Design review of a nanobody against a Pseudomonas ABM domain-containing protein

The nanobody covered a mostly helical surface near the C-terminus of its target, an ABM domain-containing protein from Pseudomonas. This surface ran on through a loop into a strand and mixed nonpolar side chains with polar ones. All structures and binding effects described here were computed rather than measured, and they may be mistaken.

Target sequence: MSSRVYVMASFVVKPQGLETMRGVLAELSRQTALEPGCLEYAYYQSLANPLEFSSFEVWEDPDSEARHWQTPHLQAALAQASDLLQGDARIVKYQRVTG

Starting nanobody: EVQLVESGGGLVQPGGSLRLSCAASGFRFRYFPMHWVRQAPGKGLEWIGRIIVTGDADYAPSLKSLVTISRDNSKNTLYLQMNSLRAEDTATYYCVRDNGGDGPKGLDHWGQGTTVTVSS

Co-folded model of the target and the binder:
């Protein structure tokens, strides 16, 4: 049985926060990619609504995903993002059911 | 304006328990790690522990069995439960916001503190 954890975050950015959020997400992604156990990590902007973003993340195991939440780069990104969001981010963890 | 207001301090006897609260306002509390720090009279600051956005907490090794940090995001409130209190726990206790910066630099807002006196 695979121990991989798949994570998707969804959020809506304030119009005036788009440029700043792109920078926050770029730096967060750069540092997260260096974490042991981070297999895939990227943010995507909706083609239908440019204020909507989602992540797609693959972590080697639950421990690596849990350690991600302890990192300074995620904590800093969350603090910076807190003023840029409309409402709250939604974060959901998955296990794979196909393939 | 970020505001952090601690409460629940007072006089307790050795062996007793006490729960401190910190009411947060002026920011989206749920997105920030939070810390408790104390300062005994005439001493430097002592880190007690932190709680991250997931609710997981880390503690100073010497205090791990004596304290519990929790948060209630719906009430914008941080808590510190202290058990088996000793005279050495007499201090002013501060609620502190963490912005994810490096070490002490990340601790960007401090409450006024609440004073706990442990005396027989």
């Amino acid at each position: 049985m695979s121990s991989r954890v798949y994570v998707m975050a969804s959020f809506v950015v304030k119009p005036q926060g788009l440029e700043t959020m792109r920078g926050v997400l770029a730096e967060l992604s750069r540092q997260t990619a260096l974490e042991p156990g981070c297999l895939e990590y990227a943010y995507y902007q909706s083609l239908a609504n440019p204020l909507e973003f989602s992540s797609f993340e693959v972590w080697e195991d639950p421990d690596s995903e849990a350690r991600h939440w302890q990192t300074p780069h995620l904590q800093a990104a969350l603090a910076q993002a807190s003023d840029l969001l409309q409402g709250d981010a939604r974060i959901v963890k998955y296990q794979r059911v196909t393939g | 304006e970020v505001q952090l207001v601690e409460s629940g301090g007072g006089l307790v006897q050795p062996g007793g328990s006490l729960r401190l609260s910190c009411a947060a306002s002026g920011f989206r509390f749920r997105y920030f790690p939070m810390h408790w720090v104390r300062q005994a009279p005439g001493k430097g600051l002592e880190w007690i522990g932190r709680i991250i956005v997931t609710g997981d907490a880390d503690y100073a090794p010497s205090l791990k069995s004596l304290v519990t940090i929790s948060r209630d995001n719906s009430k914008n409130t941080l808590y510190l439960q202290m058990n088996s209190l000793r005279a050495e726990d007499t201090a002013t206790y501060y609620c502190v916001r963490d912005n994810g910066g490096d070490g002490p630099k990340g601790l960007d807002h401090w409450g006024q503190g609440t004073t706990v006196t442990v005396s027989s």

Numbering is sequential along each chain and follows no antibody scheme. At the start, the binder's CDR1 lay along target residues Q75 to A89, CDR2 met target W69, Q70 and L78, and CDR3 skirted the helix around target A76. Each variant was built on the working design, meaning the best so far, and compared with it.

1. Y to H at position 31 came with D to H at position 98. In CDR1, Y31 had rested against target L78, S82, L85 and D88, hydrogen bonding to D88 and the A89 backbone, while D98 in CDR3 had grazed target Q75. With these edits, predicted binding suffered badly, and both were dropped. The binder could not be placed reliably. Histidine probably lacked tyrosine's reach, though either edit could have been responsible.

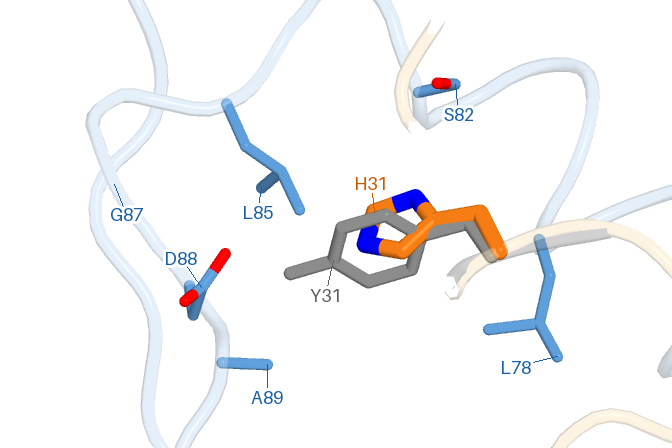
Y to H at position 31, with the old side chain in gray, the new one in orange, and target L78, S82, L85, G87, D88 and A89 in blue. These views use one predicted model apiece and draw its polar contacts as dashes; some don't hold up in repeat predictions, and the text doesn't count them.

2. N to L at position 99 changed a CDR3 residue that had brushed target Q75, A76 and A79. In silico, the edit raised affinity, and it was kept. Leucine made the same light contacts, but binder G101 gained a backbone-to-backbone hydrogen bond with target P72, binder D102 settled against that proline, and binder D56 hydrogen bonded to target Q70. Leucine may have acted indirectly, by positioning the loop.

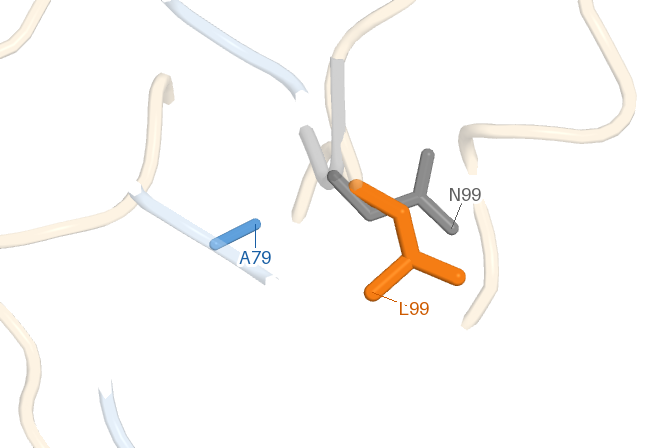
N to L at position 99, beside target A79.

3. V to F at position 53 replaced a CDR2 residue lying against target W69 and L78. Binding was expected to increase, and F53 joined the working design. The ring retained both contacts and reached target I91, probably filling this hydrophobic patch more fully. Binder R28 also gained a salt bridge to target D88 and no longer sat near the like charge of target K14, while binder D56 lost its hydrogen bond.

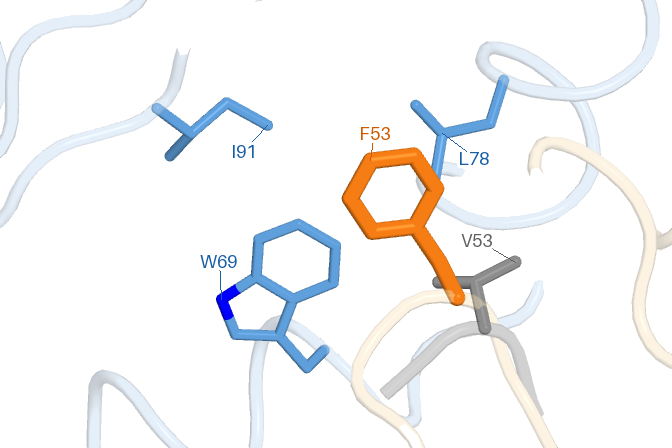
V to F at position 53, with target W69, L78 and I91.

4. F to Y at position 32 added a hydroxyl to a CDR1 ring that had leaned on target A79 and S82. The mutant was predicted to bind about as well as the working design, so F32 stayed. Tyrosine still met A79 and hydrogen bonded to S82, a gain perhaps offset by the cost of taking its hydroxyl out of water.

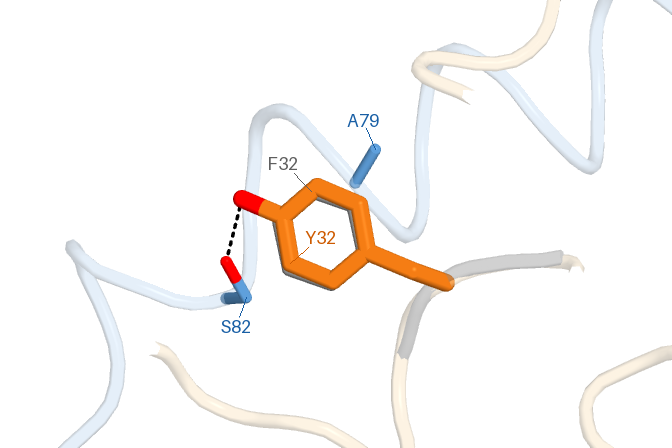
F to Y at position 32, with target A79 and S82.

5. I to L at position 52 accompanied L to N at position 99. In CDR2, I52 had contacted target W69 and Q75, while binder L99 had skimmed the target helix. Modelled binding worsened sharply, and neither edit was kept. L52 met target Q70 instead, and although N99 preserved the light contacts, CDR3 lost its hold on target P72. Both changes plausibly contributed.

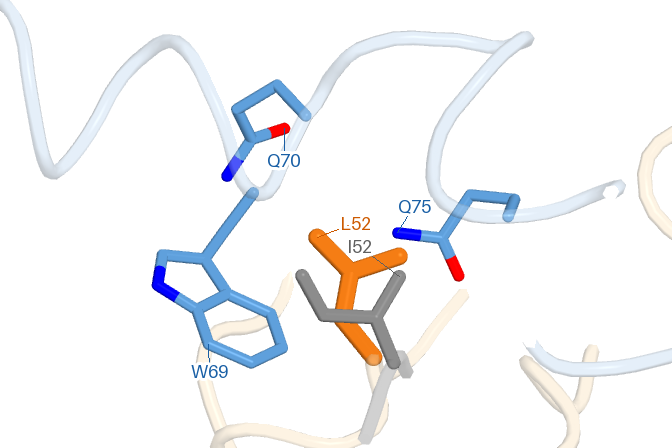
I to L at position 52, with target W69, Q70 and Q75.

6. R to T at position 28 replaced a CDR1 arginine that had lain against target S82, hydrogen bonded to the backbone of S82, L85 and G87, and formed a salt bridge with D88. Predicted binding suffered greatly, and R28 stayed. No dependable arrangement of the complex emerged. Threonine, short and uncharged, presumably could not reproduce that network.

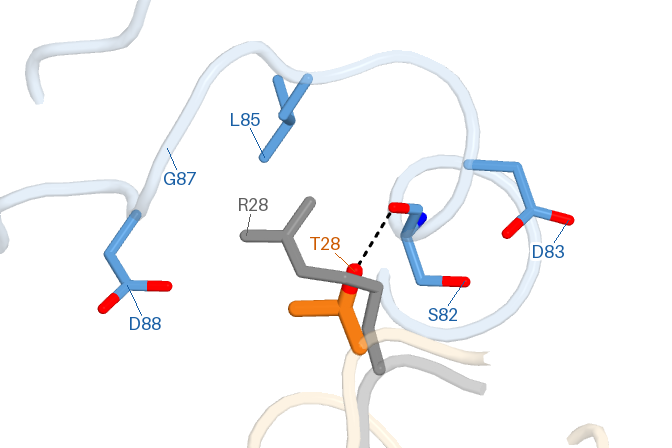
R to T at position 28, with target S82, D83, L85, G87 and D88.

7. G to M at position 100 added a side chain where CDR3 had lightly touched target Q75 and A76. In silico, affinity fell steeply, and the edit was discarded. The binder's placement became uncertain, leaving no contacts to interpret. The loop may have needed glycine's small size or backbone freedom.

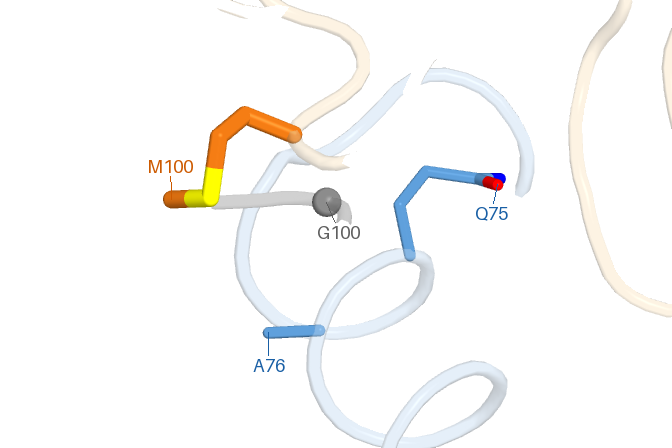
G to M at position 100, with target Q75 and A76.

8. T to W at position 54 enlarged a CDR2 residue resting on target W69. Binding was expected to fall far below that of the working design, which kept T54. Tryptophan met both W69 and target I91, so its own contacts did not explain the loss. Binder R28 was again near the positive charge of target K14, possibly reflecting an unfavorable shift of the binder.

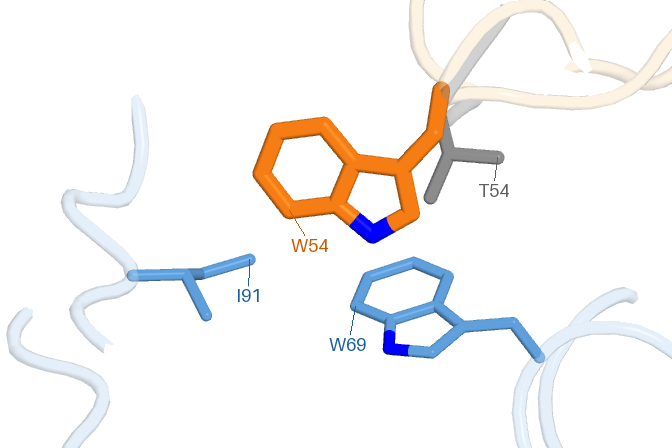
T to W at position 54, with target W69 and I91.

9. G to Y at position 101 altered the CDR3 residue whose backbone had hydrogen bonded to that of target P72. The mutant was predicted to bind far less tightly and was set aside. Tyrosine lay against target A76, and the backbone bond disappeared. Accommodating the ring probably reshaped the loop.

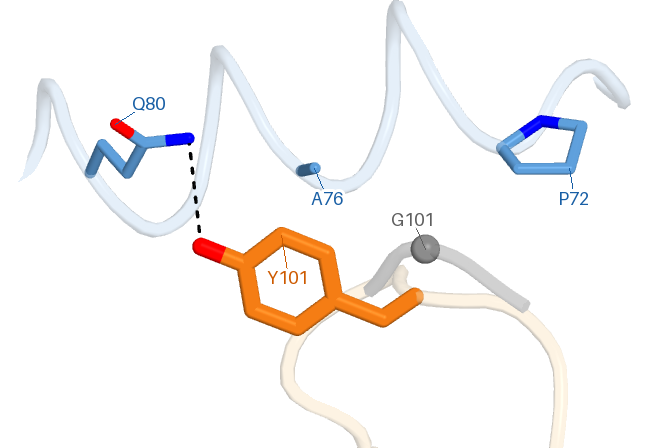
G to Y at position 101, with target P72, A76 and Q80.

10. D to H at position 56 was paired with L to V at position 99. In CDR2, D56 had grazed target Q70, and binder L99 had brushed target Q75, A76 and A79. Computed binding worsened, and the pair was dropped. H56 hydrogen bonded to Q70 and V99 kept the light contacts, so the contacts neither explained the decline nor singled out an edit.

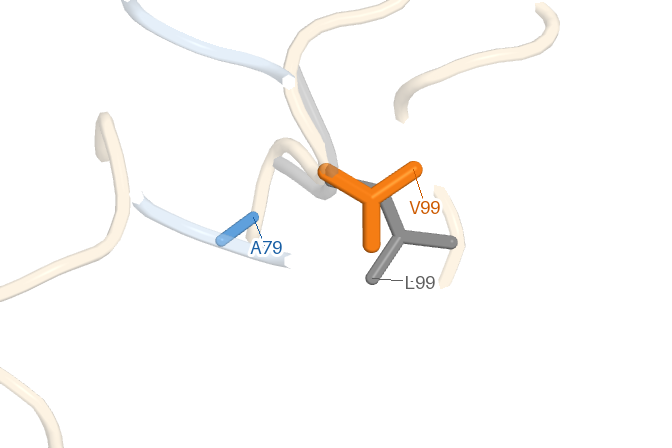
L to V at position 99, beside target A79.

11. F to T at position 32 put a small polar residue where the CDR1 ring had covered target A79 and S82. Predicted binding suffered heavily, and F32 remained. The model gave no trustworthy binding position. Since tyrosine had been tolerated here, a broad aromatic face seemed to be what mattered.

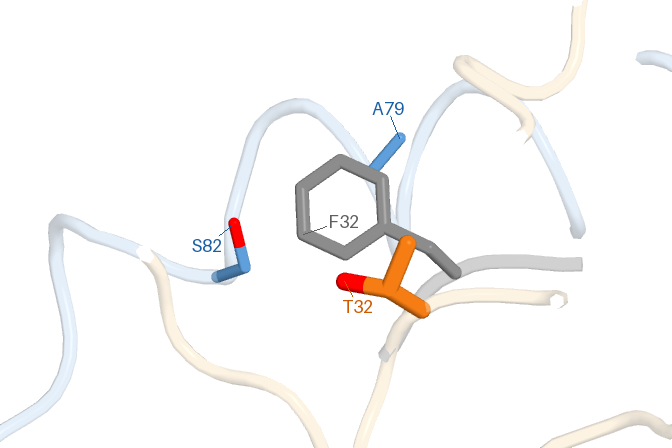
F to T at position 32, with target A79 and S82.

12. D to N at position 58 came with D to E at position 102. In CDR2, D58 had only just reached target Q70, while D102 in CDR3 had rested on target P72. In silico, the pair raised affinity, and both edits were carried forward. The contacts were unchanged and offered no explanation. Removing one negative charge or lengthening the other acidic side chain might have helped, but neither was tested alone.

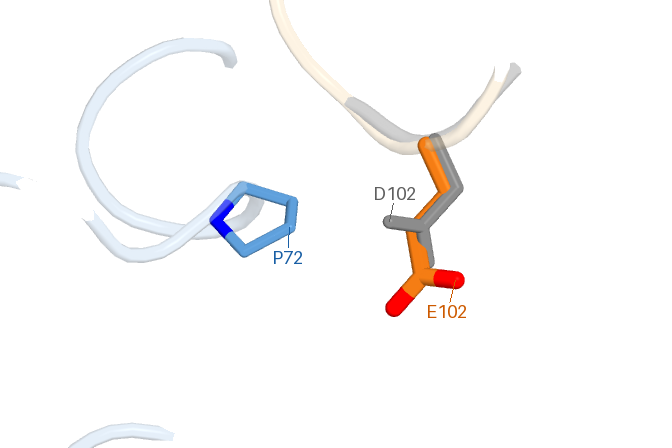
D to E at position 102, beside target P72.

13. F to G at position 53 was combined with L to M at position 99. Binder F53 had spanned target W69, L78 and I91, and binder L99 had skimmed the helix. Binding was expected to decrease greatly, and both edits were rejected. G53 made no lasting contact, whereas M99 touched the same residues as leucine. The emptied hydrophobic patch was the likelier cause, though it was not isolated.

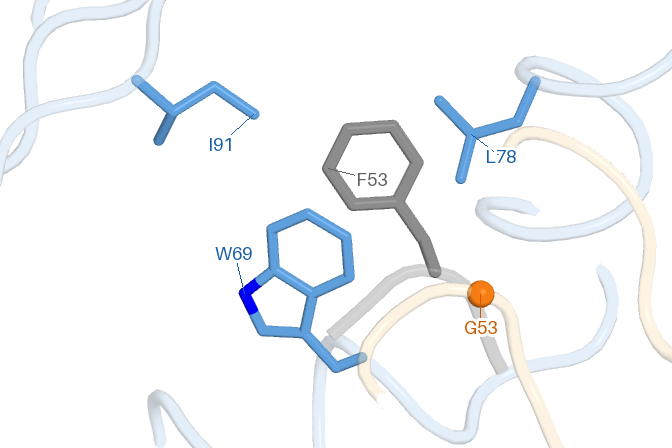
F to G at position 53, with target W69, L78 and I91.

14. L to F at position 99 placed a ring where leucine had grazed target Q75, A76 and A79. The mutant was predicted to bind less tightly, so L99 stayed. Phenylalanine pressed against target A79 and Q80, and binder R50 gained a hydrogen bond to the target Q70 backbone, but binder G101 lost its bond to target P72. The added bulk may have displaced CDR3.

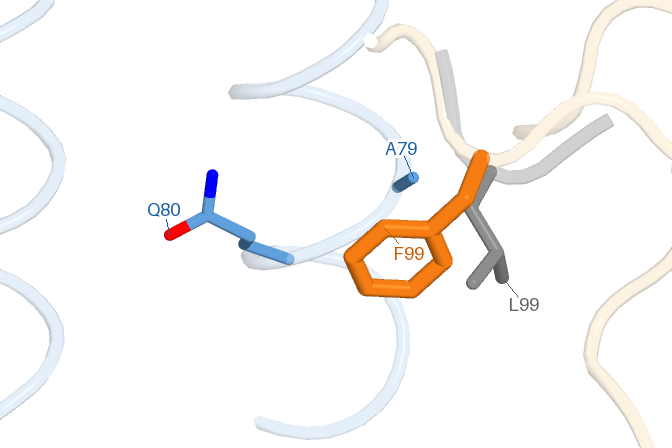
L to F at position 99, with target A79 and Q80.

15. L to A at position 99 accompanied E to I at position 102. Binder L99 had brushed target Q75, A76 and A79, and binder E102 had lain on target P72. Modelled binding worsened severely, and neither edit was adopted. A99 no longer reached Q75, I102 still met P72, and binder R50 gained a bond to the target Q70 backbone. Less support for the loop or loss of the glutamate could each have mattered.

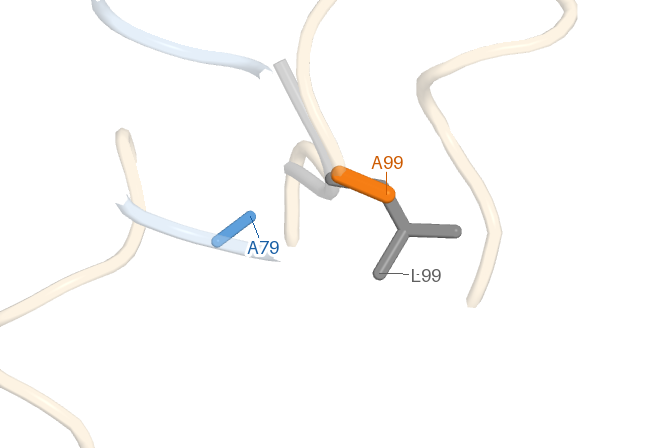
L to A at position 99, beside target A79.

16. L to N at position 99, alone this time, restored the starting residue where leucine had lightly met target Q75, A76 and A79. Predicted binding suffered, and L99 was retained. Those light contacts persisted, but binder G101 lost its backbone bond to target P72, supporting the inference that leucine helped position CDR3.

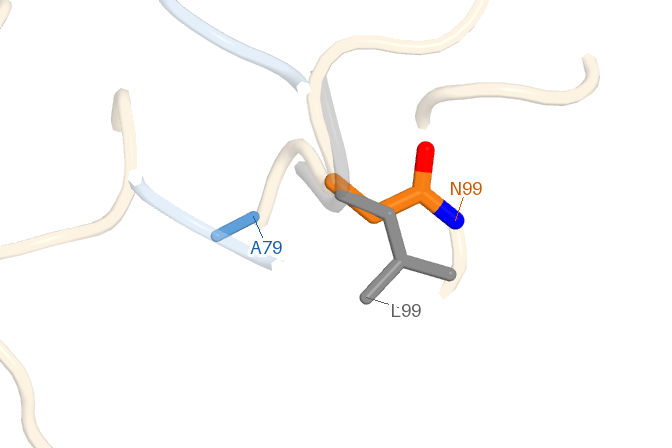
L to N at position 99, beside target A79.

The best design was variant 12, which carried V to F at position 53, D to N at position 58, L in place of N at position 99, and D to E at position 102. It was predicted to bind far better than the starting nanobody, and its interface was modelled with confidence.

Final nanobody: EVQLVESGGGLVQPGGSLRLSCAASGFRFRYFPMHWVRQAPGKGLEWIGRIIFTGDANYAPSLKSLVTISRDNSKNTLYLQMNSLRAEDTATYYCVRDLGGEGPKGLDHWGQGTTVTVSS

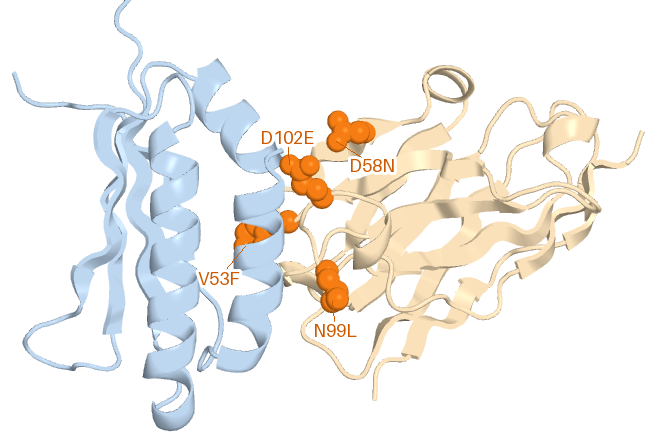
The whole final complex, with the target in pale blue, the binder in pale orange, and side chains that differ from the start as orange spheres.

In CDR1, the predictions favored a long, positive arginine at position 28 to engage target D88 and the nearby backbone, and an aromatic ring, F or Y, at 32 over target A79 and S82. Binder Y31 combined packing with hydrogen bonds but was edited only in a pair. Binder R30, P33 and R50 contacted target D88, Q75 and Q70 respectively and went untested.

In CDR2, they favored a large hydrophobic ring at position 53 against target W69, L78 and I91, flanked by binder I52 and T54. In CDR3, they favored leucine at 99 and glycines at 100 and 101, with the backbone bonded to target P72. Binder N58 and E102 were favored as a pair. The predictions argued against small polar replacements at 28 or 32, bulky residues at 54, 100 or 101, and extra side-chain packing that came at the cost of the backbone bond to target P72.